User: What surface does this nanobody cover on its target, a HicB family antitoxin from Actinomycetota?

Target: MFDVVIVAESEGGYSVFVPELPSVATQGETIEEARTNAQEAIEGYLEVMHEDGLPIPSVHRDRVAVHAA

Starting nanobody: QVQLQESGGGLVQPGGSLRLSCAASGSSRLPNLMGWYRQPPGKQREWVATINILGVTDYADSVKGRFAISRDNAKNTVYLQMNDLKPEDTAVYYCNALLLRRRSWGQGTQVTVSS

Reply: It covers a strand and loop around the target's Pro22 to Thr26, and an acidic helix from Asn37 to Asp52. Numbering is sequential along each chain, not an antibody scheme. All structures and binding outcomes here are computed, not measured.

User: Each step alters the running best nanobody. Is swapping asparagine 52 to leucine and arginine 103 to asparagine deleterious?

Reply: Yes, predicted binding falls sharply. In CDR2, Asn52 hydrogen-bonds to the target's Pro22 backbone; in CDR3, Arg103 forms salt bridges with its Glu51 and Asp52. The replacements cannot reproduce those bonds, but no reliable pose emerges to apportion blame.

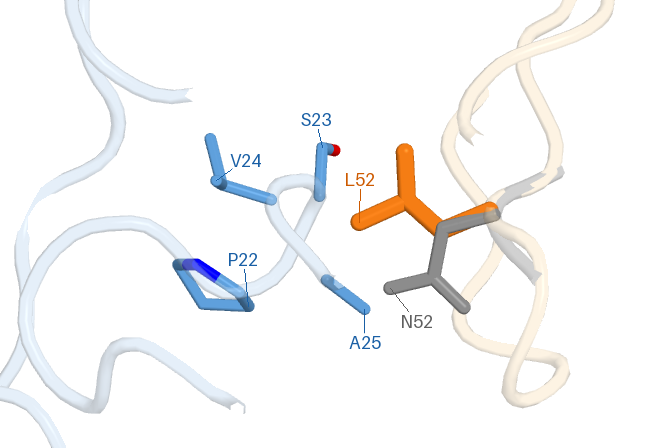
Asparagine 52 to leucine, overlaid on the earlier pose near target Pro22 to Ala25, with the old side chain gray, the new orange and the target blue. Each close-up shows one of several predicted models, with close polar atoms joined by dashes; the description keeps to bonds found in a majority of the models.

User: Is binding preserved with asparagine 32 to phenylalanine and leucine 54 to isoleucine?

Reply: No, it is predicted to drop steeply. CDR1's Asn32 hydrogen-bonds to the target's Thr26 and Ala25 backbone, and the binder's Leu54 rests against that alanine. Phenylalanine lacks a polar group, though the uncertain pose leaves the cause open.

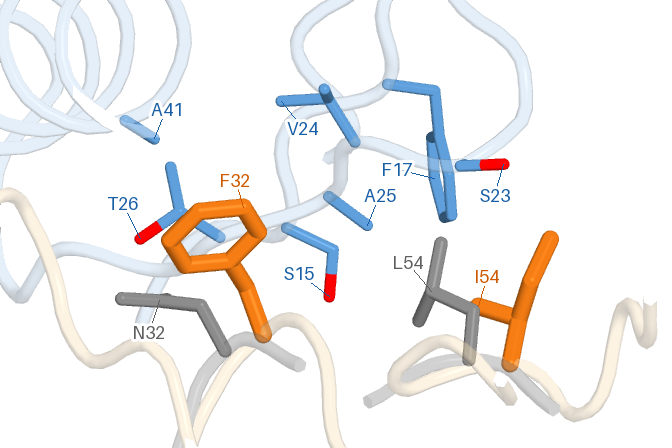
Asparagine 32 to phenylalanine and leucine 54 to isoleucine, near target Ala25 and Thr26.

User: Is asparagine 52 to glutamate, alone, a gain or a loss?

Reply: A predicted loss. The placement is unreliable, but glutamate cannot donate asparagine's hydrogen bond to the target's backbone, which may explain it.

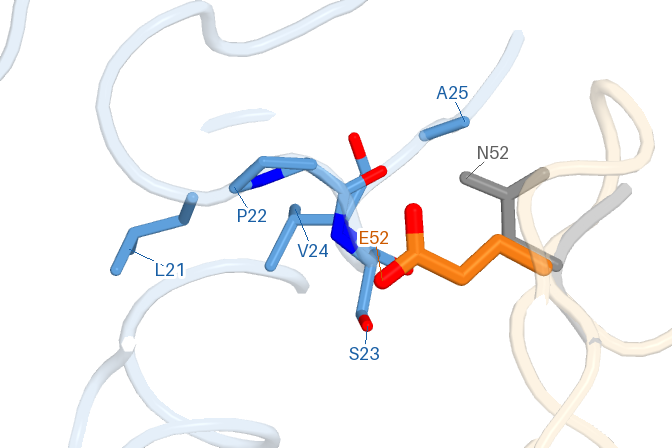
Asparagine 52 to glutamate, overlaid on the earlier pose beside target Pro22 and Ser23.

User: What follows from asparagine 52 to arginine with leucine 98 to tryptophan?

Reply: Decline, predicted to be large. Asn52 nestles against the target's Ser23 and Ala25, and CDR3's Leu98 against its Val48. Either larger replacement might crowd the interface, but there is no dependable pose to check.

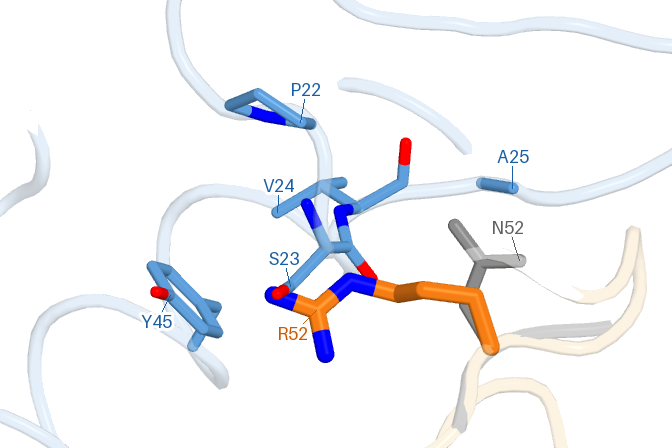
Asparagine 52 to arginine, overlaid on the earlier pose near target Pro22 to Ala25.

User: Is leucine 100 to glycine deleterious?

Reply: No, it is predicted to be highly advantageous. Leu100 leans on the target's Asn37, whereas glycine just grazes its Glu40, Ala41 and Gly44. Removing the side chain seemingly lets CDR3 settle against the helix: the binder's Leu98 now reaches target Gly44, and its Arg29 pairs with target Glu40. This becomes the running best.

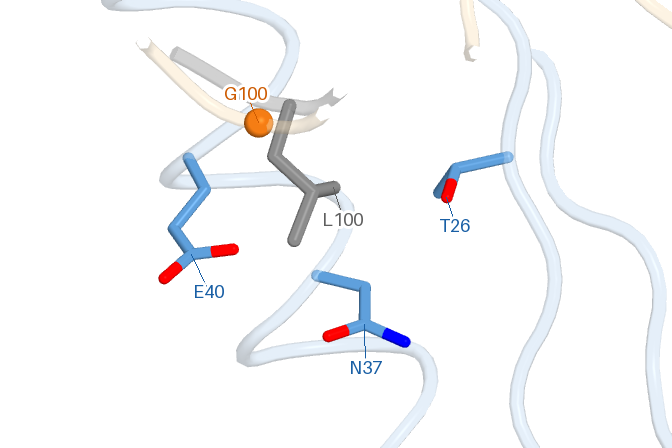
Leucine 100 to glycine, beside target Asn37 and Glu40.

User: Does binding survive asparagine 32 to aspartate with valine 56 to threonine?

Reply: It survives and improves in the prediction, so both swaps stay. Asn32 by now lies against the target's Ala41, while aspartate hydrogen-bonds to its Thr26. The binder's Arg29 leaves target Glu40 for Thr26 and Asn37, and CDR2's Thr56 meets target Pro22 more lightly than valine. The bonds to Thr26 may drive the gain, but neither swap is isolated.

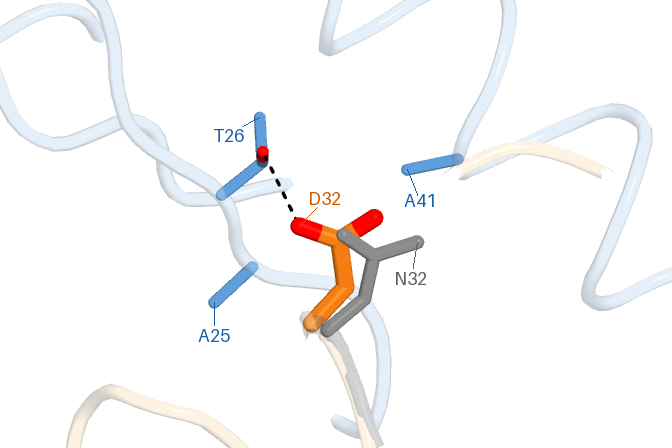
Asparagine 32 to aspartate, near target Thr26 and Ala41.

User: Gain or loss for leucine 33 to arginine with isoleucine 53 to valine?

Reply: A predicted gain, and the new running best. Arg33 keeps leucine's contact with the target's Tyr45 and adds a hydrogen bond to its Ser23 backbone, as suits a long chain with a polar tip. Val53 covers target Ala25 to Gln27 as isoleucine does, and the binder's Leu54 gains target Ser15. Either swap could contribute.

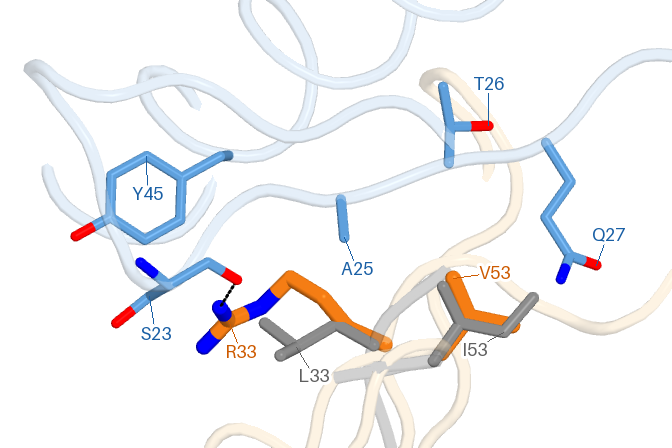
Leucine 33 to arginine and isoleucine 53 to valine, near target Ser23, Ala25 and Tyr45.

User: What verdict describes arginine 29 to leucine with valine 53 to phenylalanine?

Reply: Decline, and a steep one as modelled. Leu29 touches the target's Gln27 but gives up arginine's hold on Thr26 and Asn37. Phe53 meets the same strand residues as valine, yet the binder's Leu54 loses target Ser15. Lost bonding and added bulk could both matter.

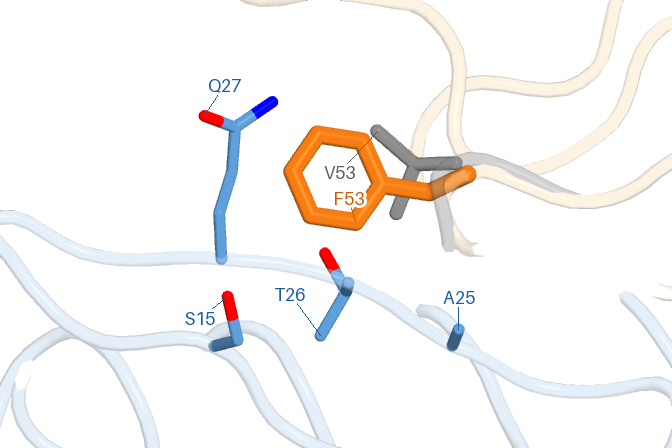
Valine 53 to phenylalanine, against target Ala25 to Gln27.

User: Is arginine 29 to alanine deleterious?

Reply: Yes, according to the prediction. Alanine makes no lasting target contact, and the binder's Arg101 slips off target Glu40. Arginine's reach to the target's Thr26 and Asn37 appears to matter.

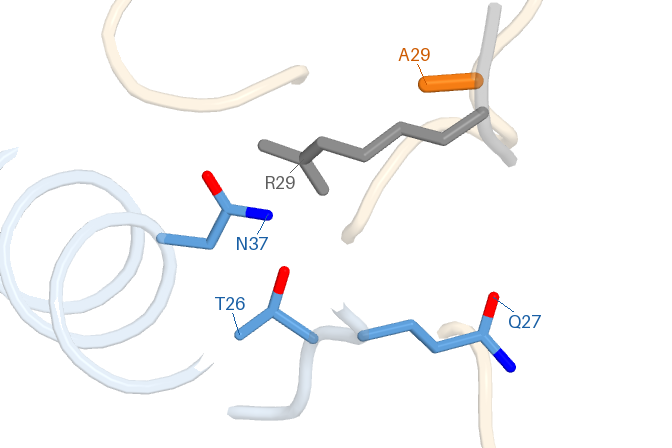
Arginine 29 to alanine, near target Thr26 and Asn37.

User: Is binding preserved with threonine 56 to leucine and glycine 100 to asparagine?

Reply: No, predicted binding is reduced. Leu56 stays peripheral, brushing the target's Pro22 and Ser23, while the binder's Asn52 loses its fit against that serine. Asn100 skims only target Glu40. A side chain there may obstruct the helix, though the swaps cannot be separated.

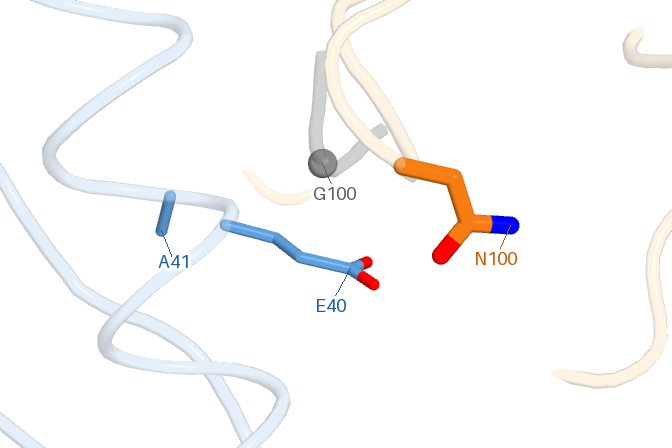
Glycine 100 to asparagine, beside target Glu40 and Ala41.

User: Is arginine 29 to serine a gain or a loss?

Reply: A computed loss. Like alanine, serine has no stable target contact, and an added hydrogen bond from the binder's Arg33 to target Ser23 does not compensate. Polarity without length seems insufficient.

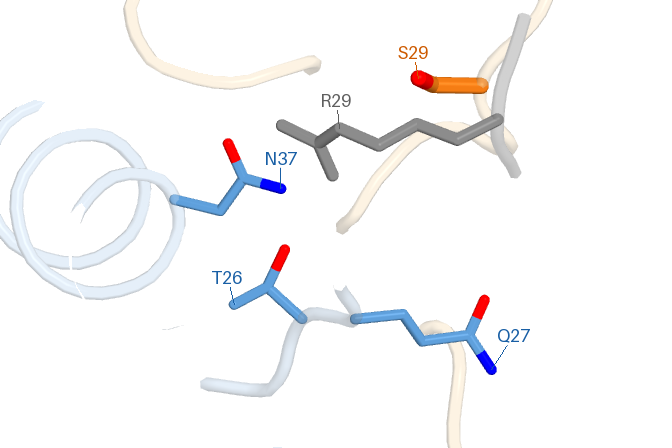
Arginine 29 to serine, near target Thr26 and Asn37.

User: A verdict on reverting arginine 33 to leucine and glycine 100 to leucine?

Reply: Decline, as predicted. Leu33 keeps the target's Tyr45 but drops the Ser23 backbone bond. Leu100 presses on target Asn37 and Glu40, while the binder's Arg29, Val53 and Leu54 lose contacts. Extra contact in one spot may cost fit elsewhere.

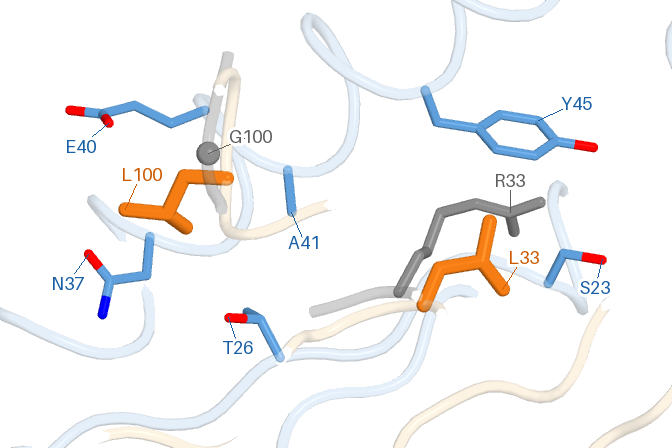
Arginine 33 to leucine and glycine 100 to leucine, near target Ser23, Asn37, Glu40 and Tyr45.

User: Is leucine 30 to glutamine with aspartate 32 to asparagine deleterious?

Reply: Yes, predicted binding weakens. Gln30 loses leucine's faint contact with the target's Gln27. Asn32 trades the hydrogen bond with target Thr26 for contact with Ala41, and the binder's Arg29 returns to target Glu40. This suggests aspartate helps organize CDR1 around the threonine, though both swaps may count.

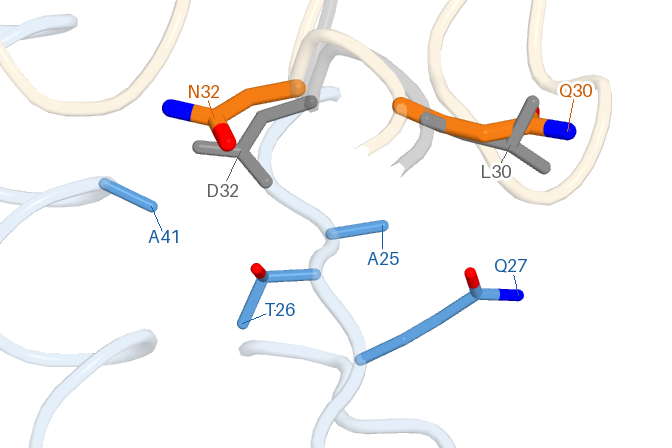
Leucine 30 to glutamine and aspartate 32 to asparagine, near target Thr26, Gln27 and Ala41.

User: Does binding hold with aspartate 32 to tyrosine and valine 53 to threonine?

Reply: No, the modelled drop is large. Tyr32 hydrogen-bonds to the target's Glu40 instead of Thr26, and the binder's Arg29 and Arg33 lose their hydrogen bonds. Thr53 only skims the strand that valine covers. The ring may displace CDR1, and the hydroxyl may spoil a nonpolar contact.

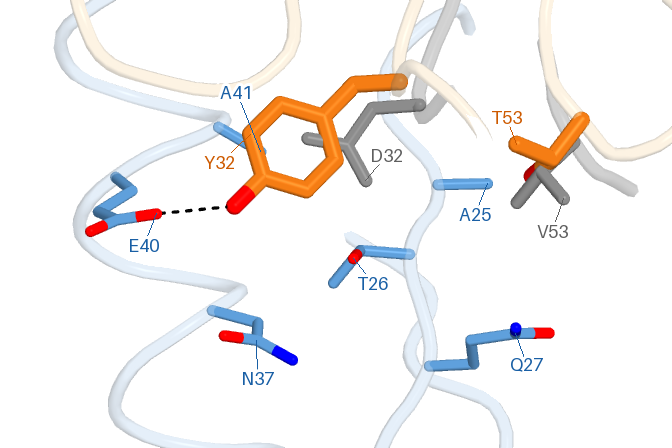
Aspartate 32 to tyrosine and valine 53 to threonine, near target Ala25, Thr26 and Glu40.

User: Gain or loss for arginine 103 to tyrosine?

Reply: A predicted loss. Tyrosine still lies against the target's Val48 but forfeits the salt bridges to its Glu51 and Asp52. This end of the helix apparently rewards positive charge.

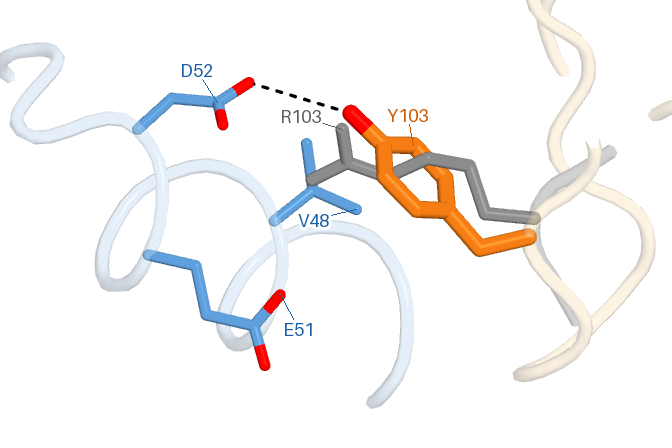
Arginine 103 to tyrosine, beside target Val48, Glu51 and Asp52.

User: What about asparagine 52 to serine with valine 53 to asparagine?

Reply: Decline, predicted to be severe. Ser52 lacks asparagine's backbone hydrogen bond, which in the running best goes to the target's Ser23. Asn53 makes only glancing contact with target Ala25 to Gln27. Both plausibly loosen CDR2 from the strand.

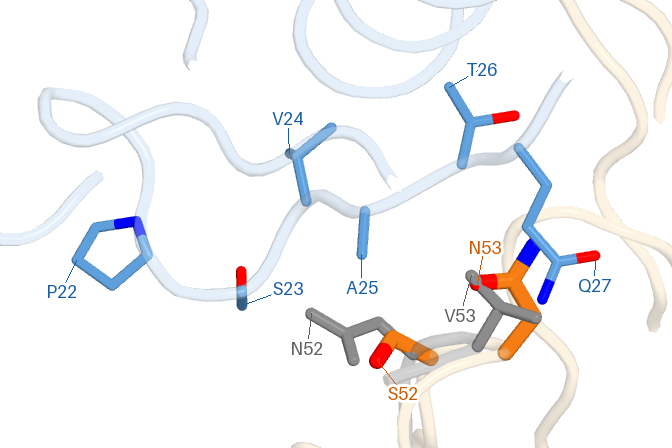
Asparagine 52 to serine and valine 53 to asparagine, along target Pro22 to Gln27.

User: Which design is best overall, and what does this target want?

Reply: The best carries leucine 100 to glycine, asparagine 32 to aspartate, valine 56 to threonine, leucine 33 to arginine and isoleucine 53 to valine. Its modelled interface is confident, and it is predicted to bind far better than the start.

Final nanobody: QVQLQESGGGLVQPGGSLRLSCAASGSSRLPDRMGWYRQPPGKQREWVATINVLGTTDYADSVKGRFAISRDNAKNTVYLQMNDLKPEDTAVYYCNALLGRRRSWGQGTQVTVSS

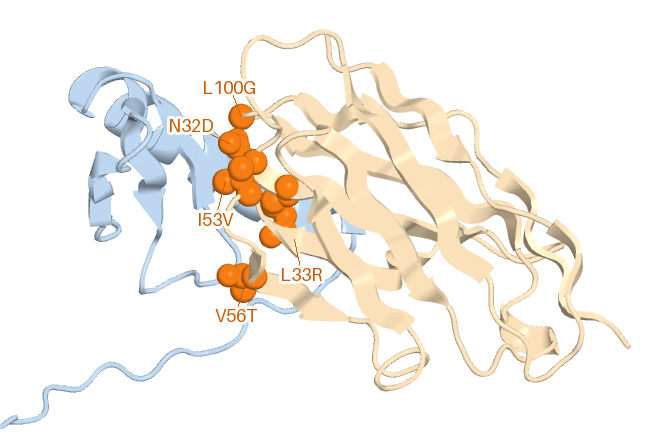
The final complex, with the target pale blue, the binder pale orange and side chains that differ from the start as orange spheres.

Along the target's strand and loop, the predictions favor hydrogen bonds: binder Arg29 and Asp32 to target Thr26, and binder Arg33 and Asn52 to the target's Ser23 backbone. Beside these, they favor modest nonpolar side chains, the binder's Val53 and Leu54, over target Ala25.

Along the helix, they favor glycine at binder position 100, Leu98 against target Val48, and positive charge: binder Arg101 for target Glu43 and Glu47, and Arg103 for target Glu51 and Asp52. The framework's Tyr37 and Trp47 meet target Asp52 and Leu54, though no step tests them, Leu98 alone or Arg101.

In the binder, the predictions argue against replacing Asn52, shortening Arg29 or removing Arg103's charge. With less certainty, since those swaps come paired, they also disfavor aromatic rings at 32 and aromatic or polar residues at 53. Above all, they favor leaving position 100 free of bulk.